# Fitting a helical minibinder to a DUF6998 domain

The chemical problem at this site was how to cover a mixed surface. The target, a DUF6998 domain-containing protein from Morganella psychrotolerans, offered strands and loops where arginines and lysines lay among nonpolar side chains and exposed backbone. A binder had to cover the greasy parts without stranding polar groups away from water.

Target sequence: MLESMGHIELLSLHADILAQLRSKNILRTSNNPTGDYAEWLISQIFGMELCNNSAAGIDAIDSDGNRVQIKARRVISGSHARNLSALRNYNNAEFDYLIAVIFDEKYNVIEAYKISHEVIGKYAKYSKHVNAHIITLKGEILSECCVVDIRKTIIEDAVLLNTE

Starting binder, 78 residues: GRAKELYEQYLEQILEEIEEIMDGDYTFEEAKQKIYALFDRYFAEILEQADDDDDGYELFDEMGKLFGEKIDELKARQ

Modelled complex:
Amino acid sequence: MLESMGHIELLSLHADILAQLRSKNILRTSNNPTGDYAEWLISQIFGMELCNNSAAGIDAIDSDGNRVQIKARRVISGSHARNLSALRNYNNAEFDYLIAVIFDEKYNVIEAYKISHEVIGKYAKYSKHVNAHIITLKGEILSECCVVDIRKTIIEDAVLLNTE
Amino acid sequence: GRAKELYEQYLEQILEEIEEIMDGDYTFEEAKQKIYALFDRYFAEILEQADDDDDGYELFDEMGKLFGEKIDELKARQ
Repeated sequence: MLESMGHIELLSLHADILAQLRSKNILRTSNNPTGDYAEWLISQIFGMELCNNSAAGIDAIDSDGNRVQIKARRVISGSHARNLSALRNYNNAEFDYLIAVIFDEKYNVIEAYKISHEVIGKYAKYSKHVNAHIITLKGEILSECCVVDIRKTIIEDAVLLNTE
Repeated sequence: GRAKELYEQYLEQILEEIEEIMDGDYTFEEAKQKIYALFDRYFAEILEQADDDDDGYELFDEMGKLFGEKIDELKARQ
């Protein structure tokens, strides 16, 4: 079916798909869907309340009142890239933990972790110029006792969400 | 690497969007937060498009310095 579509039809369909995802409140912006989808997905699976002001470094509040930052990255087949987007407000202890999600090209979750605020401080690089941290989800950080692999939970529950 | 090549392609657009923020009717704090959000958006987009980590930390430093210079310029416009 896609094979028989011309470039105008394919681009129009792409736009329609993104608009439908926004109408379902799965995407909250017109930006690249990776971050918005991760926030929505995590909020649904773990029962979190999404925040409107992500500039403060808090994307969600969990059921216990913890302040959560959610970061995601989408990679192509064979990529080992694991840098996350910039983390805001780490120094002010304005969030309690980070959830990091790595998607493949088809938005399947291939890795996901719950990472304590303390662990981020051990591994992240700071920039005073933009007051942000960067972290890479590779190596010894993944062996920390306060880094919990949550991929299985996400995958099992995500199938149920898609049946609607 | 690939991330810095992409940054070079976006640089003119980044500077235009920063200038729009700096010329807007915003307080210093409002404009600064918008510039931070712009940094976060472009950095994430460039990393995703590059699909590698070879120069990600170098890009973080280079983009950080540019955006920091623009924030300093914004403060001087007070």

All structures and outcomes below were computed, and none was checked by experiment. Each mutant was built from the best design up to that point, the working design, and compared with it.

## The Arg88 edge and the polar loops

Per the model, Asp40 to Phe probably caused a large drop in affinity. Asp40, on the binder's second helix, had lain against target Arg88 and formed a salt bridge with it. A phenyl ring can stack on arginine but cannot balance its charge, so the missing ion pair or the added bulk may have been responsible. The mutant gave no reliable complex in which to check, and Asp40 stayed.

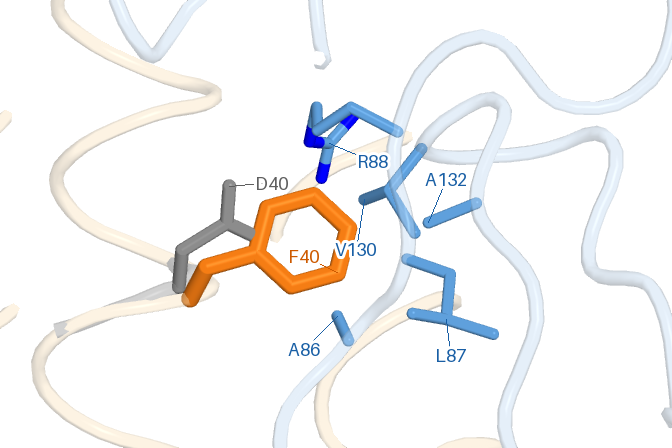
Asp40 to Phe, overlaid on the earlier pose near target Arg88 and Val130, with the old side chain gray, the new one orange and target residues blue. Throughout, dashed lines are the polar contacts of just the one model drawn; the description keeps to bonds found in a majority of the models.

Glu48 to Asp and Asp53 to Glu were examined together, and predicted binding was essentially unaffected. In the second helix, the shorter Asp48 kept a hydrogen bond to target Asn32 but lost Thr34 and the salt bridge to Arg74. In the third, Asp53 had paired with target Arg73 and Lys138 and hydrogen-bonded to the backbone of Arg82 and Asn83, whereas Glu53 only rested against His80. The contacts did not explain why such losses cost so little. Neither mutation was kept.

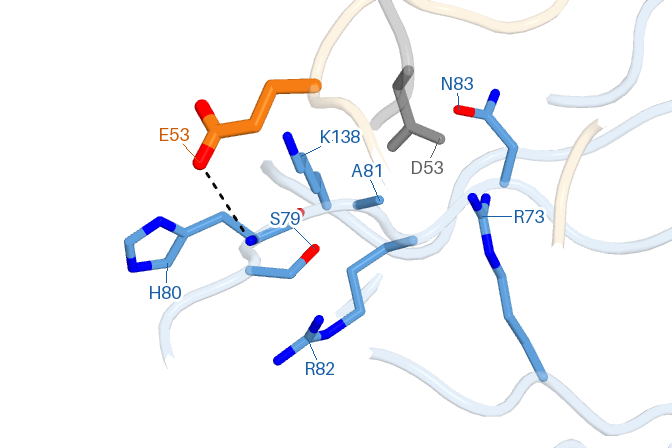
Asp53 to Glu, with target Arg73, His80, Arg82, Asn83 and Lys138.

## The aromatic cluster and the connecting loop

Next came Tyr57 to Trp, and the predicted outcome was no real change in affinity. This third-helix tyrosine had covered target Ile134 and hydrogen-bonded to Thr136. Tryptophan gave up that bond but kept Ile134 and reached Lys125, while binder Asp53 lost its salt bridge to target Arg73. The broader ring may have made up for the lost polar contacts, but Tyr57 remained.

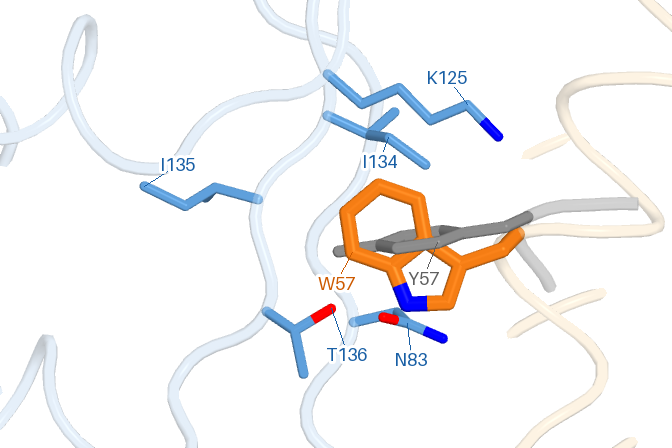
Tyr57 to Trp, with target Lys125, Ile134 and Thr136.

For the binder carrying Phe43 to Tyr, the computed association was on par with the working design. Either ring sat against target Ile134 from the second helix, and the added hydroxyl found no hydrogen-bond partner on the target. It seemed merely tolerated and was not adopted.

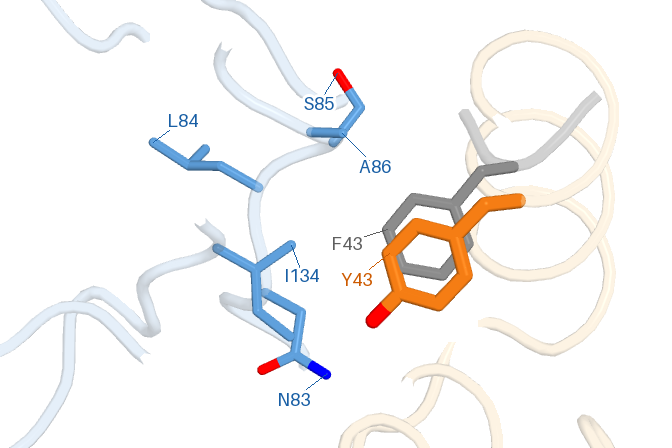
Phe43 to Tyr, with target Asn83, Ser85 and Ile134.

According to the model, Phe60 to His probably weakened binding severely. From the third helix, Phe60 had spread over target Ser127, Ala132, His133 and Ile134. The mutant could not be placed with confidence. Histidine is smaller and more polar, so it plausibly covered this patch less well and paid more for leaving water. Phe60 was retained.

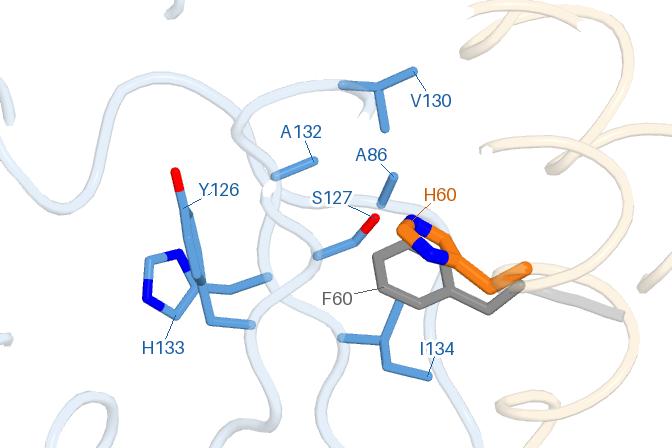
Phe60 to His, with target Ser127, Ala132, His133 and Ile134.

Phe39 to Glu was tested with Asp52 to Gln, and expected binding was greatly diminished. Phe39, in the second helix, had leaned on target Val130, while the backbone of loop residue Asp52 had hydrogen-bonded to Arg73. No dependable complex emerged. A carboxylate against valine was the more obvious chemical mismatch, but neither mutation was tried alone, and both were discarded.

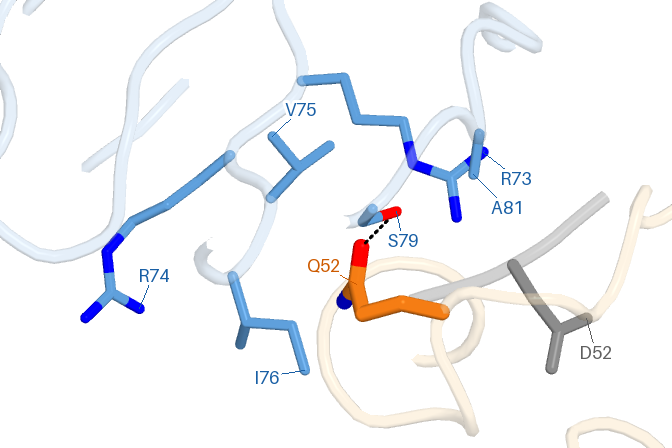
Asp52 to Gln, with target Arg73, Arg74 and Val75.

Asp51 to Leu was paired with Phe60 to Tyr, and the prediction was roughly unchanged affinity. In the binder's loop, leucine lost the aspartate's hydrogen bonds to target Ser79 but lay along Arg74, Val75 and Ile76, bonding to the last backbone to backbone. Tyr60 kept Ser127 and Ile134 and hydrogen-bonded to the backbone of Ala132. Unlike histidine, tyrosine preserved the six-membered ring, which may explain the tolerance, although the mutations could have offset each other. The pair was not kept.

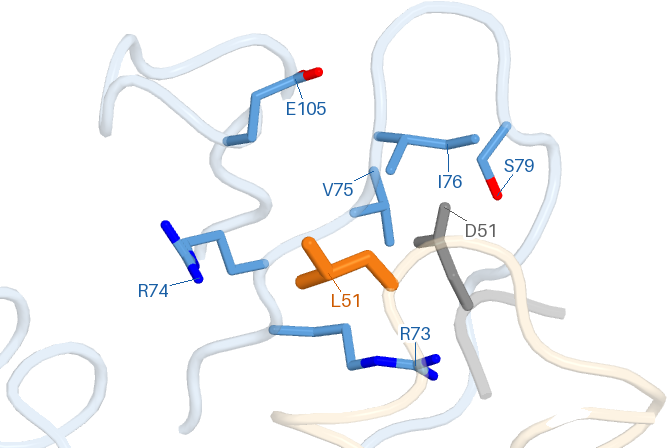
Asp51 to Leu, with target Arg74, Val75, Ile76 and Ser79.

With Phe60 to Trp and Asp61 to Gln, the modelled association was less favorable than the working design's. Trp60 kept the phenylalanine's partners and added target Ala86 and Val130. Its neighbor Gln61, however, lost the salt bridge to Lys125 and found no lasting replacement, and binder Glu48 lost its pairing with target Arg74. Either the bulkier ring or the missing charge could have been responsible, so both original residues stayed.

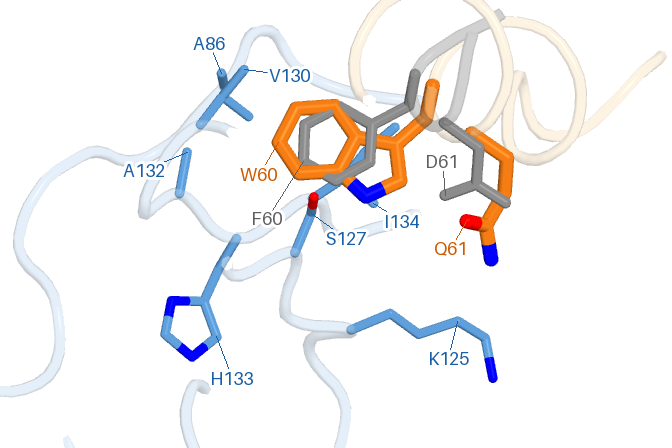
Phe60 to Trp and Asp61 to Gln, with target Ala86, Lys125, Val130 and Ile134.

By the model's estimate, Phe43 to Tyr with Leu47 to Lys probably lowered affinity. Both of these second-helix residues now touched target Asn83, and Tyr43 still met Ile134. The backbone hydrogen bond from position 47 to target Arg73 disappeared, as did binder Glu48's bonds to Asn32 and Thr34. Since Tyr43 alone had been neutral, suspicion fell on the lysine, which brought positive charge toward an already basic surface. The mutant was dropped.

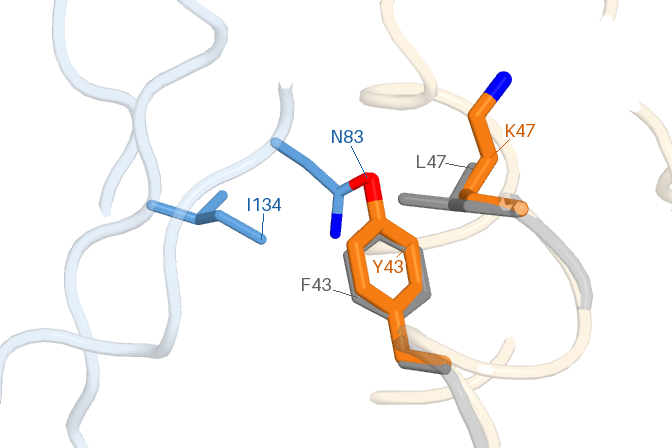
Phe43 to Tyr and Leu47 to Lys, with the old binder overlaid on the new pose beside target Asn83 and Ile134.

## The periphery and the third helix

Thr27 to Ser and Gln49 to Glu were examined together, and predicted binding was enhanced. Neither position 27, in a loop, nor position 49, in the second helix, made lasting contact with the target before or after. Elsewhere, binder Tyr57 gained contact with target Asn83. Extra negative charge may have suited the basic site from a distance, but neither mutation could be credited separately. This mutant became the working design.

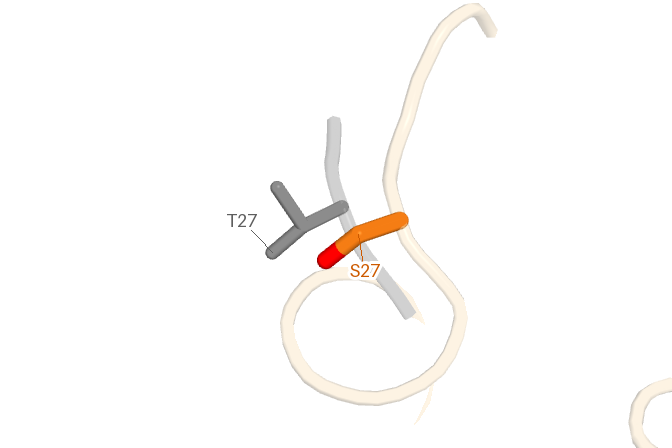
Thr27 to Ser, with no target residue near enough to be drawn.

For Gly68 to Ala, the predicted outcome was a large loss of affinity. This third-helix glycine had only grazed target His129 and Val130. The new methyl group pressed against His129, while binder Tyr36 lost target Val130 and Tyr57 lost Asn83. Despite some new contacts elsewhere, this suggested that the helix had passed too close to the target loop to accept a side chain. Gly68 stayed.

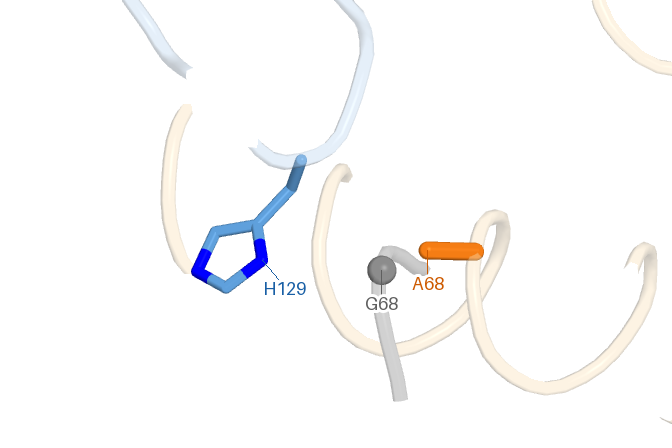
Gly68 to Ala, with target His129.

For the binder carrying Tyr57 to Gln and Gly64 to Asn, the computed association was strongly disfavored, and no trustworthy arrangement was found. In the working design, Tyr57 had contacted target Asn83, Lys125, Ile134 and Thr136, while Gly64 had skimmed Ser127, His129 and Val130. Glutamine removed the flat surface that tryptophan had preserved, and asparagine may have crowded a narrow gap. Their effects could not be separated, and neither was kept.

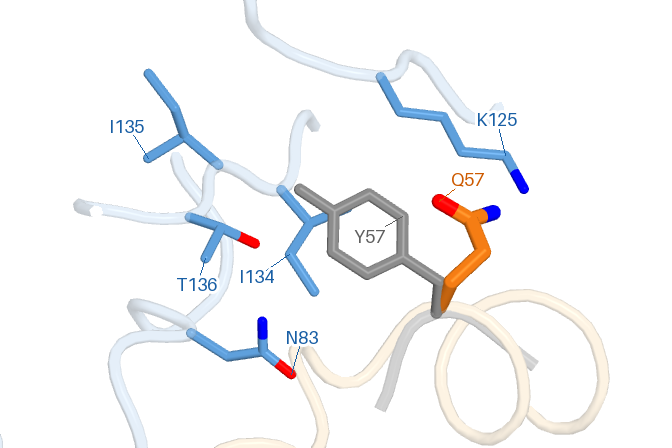
Tyr57 to Gln, overlaid on the earlier pose near target Asn83, Lys125, Ile134 and Thr136.

Per the model, Asp55 to Glu probably raised affinity by a large margin. Neither residue held a persistent target contact from this spot in the third helix. Instead, binder Tyr36 gained target Asn131, Arg41 gained Asn31 and Leu47 settled against Arg73, while Asp51 withdrew from Val75 and Ile76. Glutamate generally suits helices better than aspartate, so it may have steadied the helix and changed how the binder sat. Glu55 joined the working design.

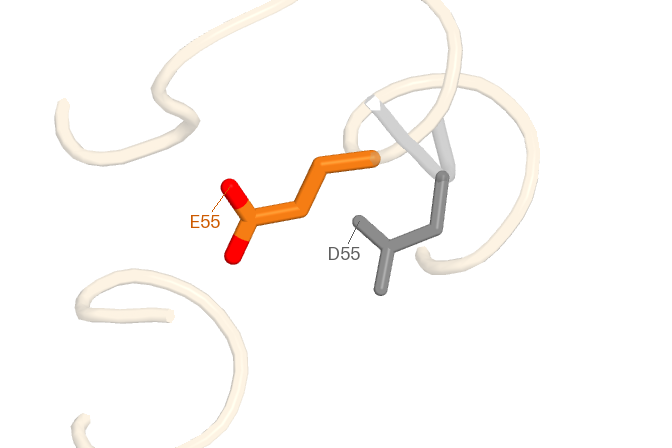
Asp55 to Glu, with no target residue near enough to be drawn.

## The Asn32 edge and the first helix

Glu12 to Pro was tested alongside Glu45 to Gln, and expected binding was sharply diminished. Position 12, in the first helix, had no stable target contact either way, and position 45, in the second, only brushed target Asn32 with either side chain. The recently gained contacts with Asn131, Asn31 and Arg73 were lost. Proline can disrupt a helix and the pair removed negative charge, but the cause was unresolved. Both were set aside.

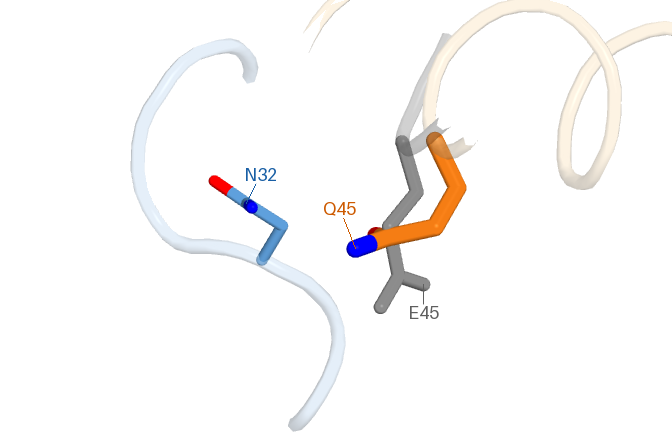
Glu45 to Gln from the mutant also carrying Glu12 to Pro, with target Asn32.

Glu45 to Gln was then made alone, and the prediction was a steep loss of affinity, so proline was not needed for such a drop. The faint contact with target Asn32 persisted, but binder Tyr36 lost target Asn131, and Leu47 came away from Arg73 and Leu84. Nothing at position 45 itself explained this. Glu45 was retained.

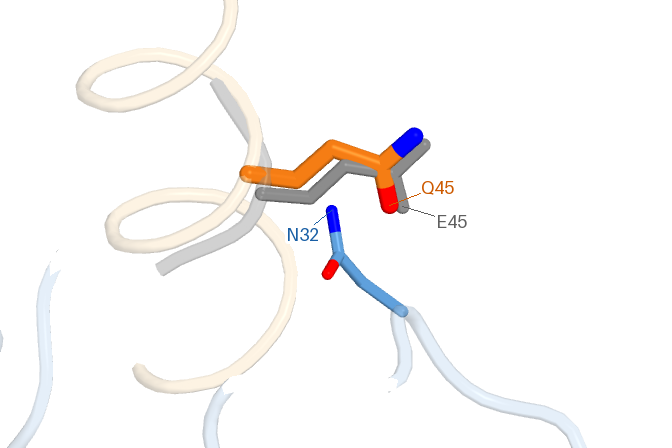
Glu45 to Gln alone, with target Asn32.

With Glu45 to Gln and Glu58 to Lys, the modelled association was about level with the working design. Gln45 still just reached target Asn32, and position 58, in the third helix, had no consistent target partner as either residue. The contacts did not explain the apparent compensation. Because this mutant was even less negative than Gln45 alone, net charge could not simply account for the preceding losses. It was not adopted.

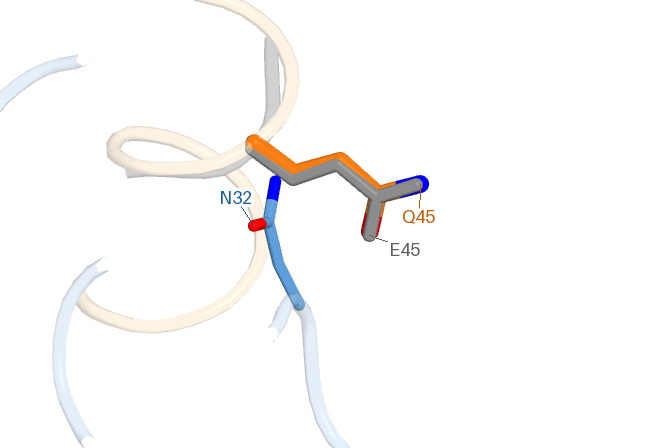
Glu45 to Gln from the mutant also carrying Glu58 to Lys, with target Asn32.

In the model, Tyr10 to Lys with Glu12 to Pro probably left affinity about where it was. Neither first-helix position engaged the target steadily before or after, which may be why such drastic substitutions were tolerated. That did not establish that proline was harmless to the fold, and the working design stayed unchanged.

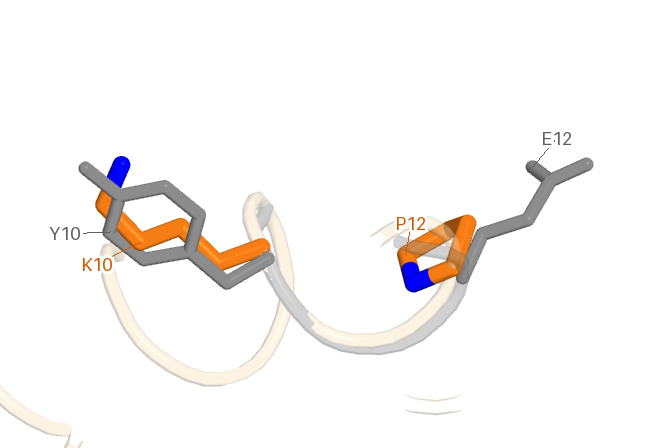
Tyr10 to Lys and Glu12 to Pro, with no target residue near enough to be drawn.

## What the target wanted

The best design overall carried Thr27 to Ser, Gln49 to Glu and Asp55 to Glu. It was predicted to bind far better than the start, with a confidently modelled interface, although none of these residues made steady contact with the target.

Final binder: GRAKELYEQYLEQILEEIEEIMDGDYSFEEAKQKIYALFDRYFAEILEEADDDDEGYELFDEMGKLFGEKIDELKARQ

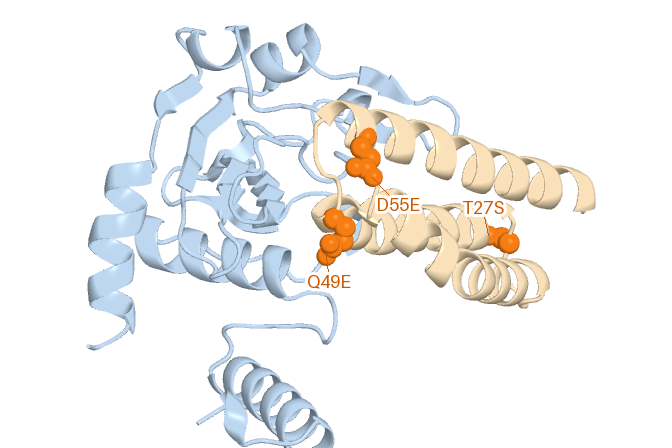
The whole final complex, with the target pale blue, the binder pale orange and the side chains that differ from the start as orange spheres.

The predictions favored an aromatic center on the binder's second and third helices, with Tyr36 and Phe39 against target Val130, and Phe43, Tyr57 and Phe60 around Ile134. Tyrosine was tolerated at 43, tryptophan at 57 and, in a double mutant, tyrosine at 60. Binder Leu47 lay against target Arg73, Asn83 and Leu84.

Around that center they favored acids, with binder Asp40 facing target Arg88, Asp61 facing Lys125 and Asp53 facing Lys138, while Glu48 hydrogen-bonded to Asn32 and Thr34. Asp40 had the most direct support, whereas 48 and 53 tolerated a joint exchange of acid lengths. Outside the main contacts, Glu55 was preferred, as was Ser27 together with Glu49.

The predictions argued against phenylalanine at 40, histidine at 60, even a methyl group at 68, and glutamine at 45 on its own. Less certainly, since the evidence came from double mutants, they favored keeping charge away from 39 and 47, a ring at 57 and glycine at 64.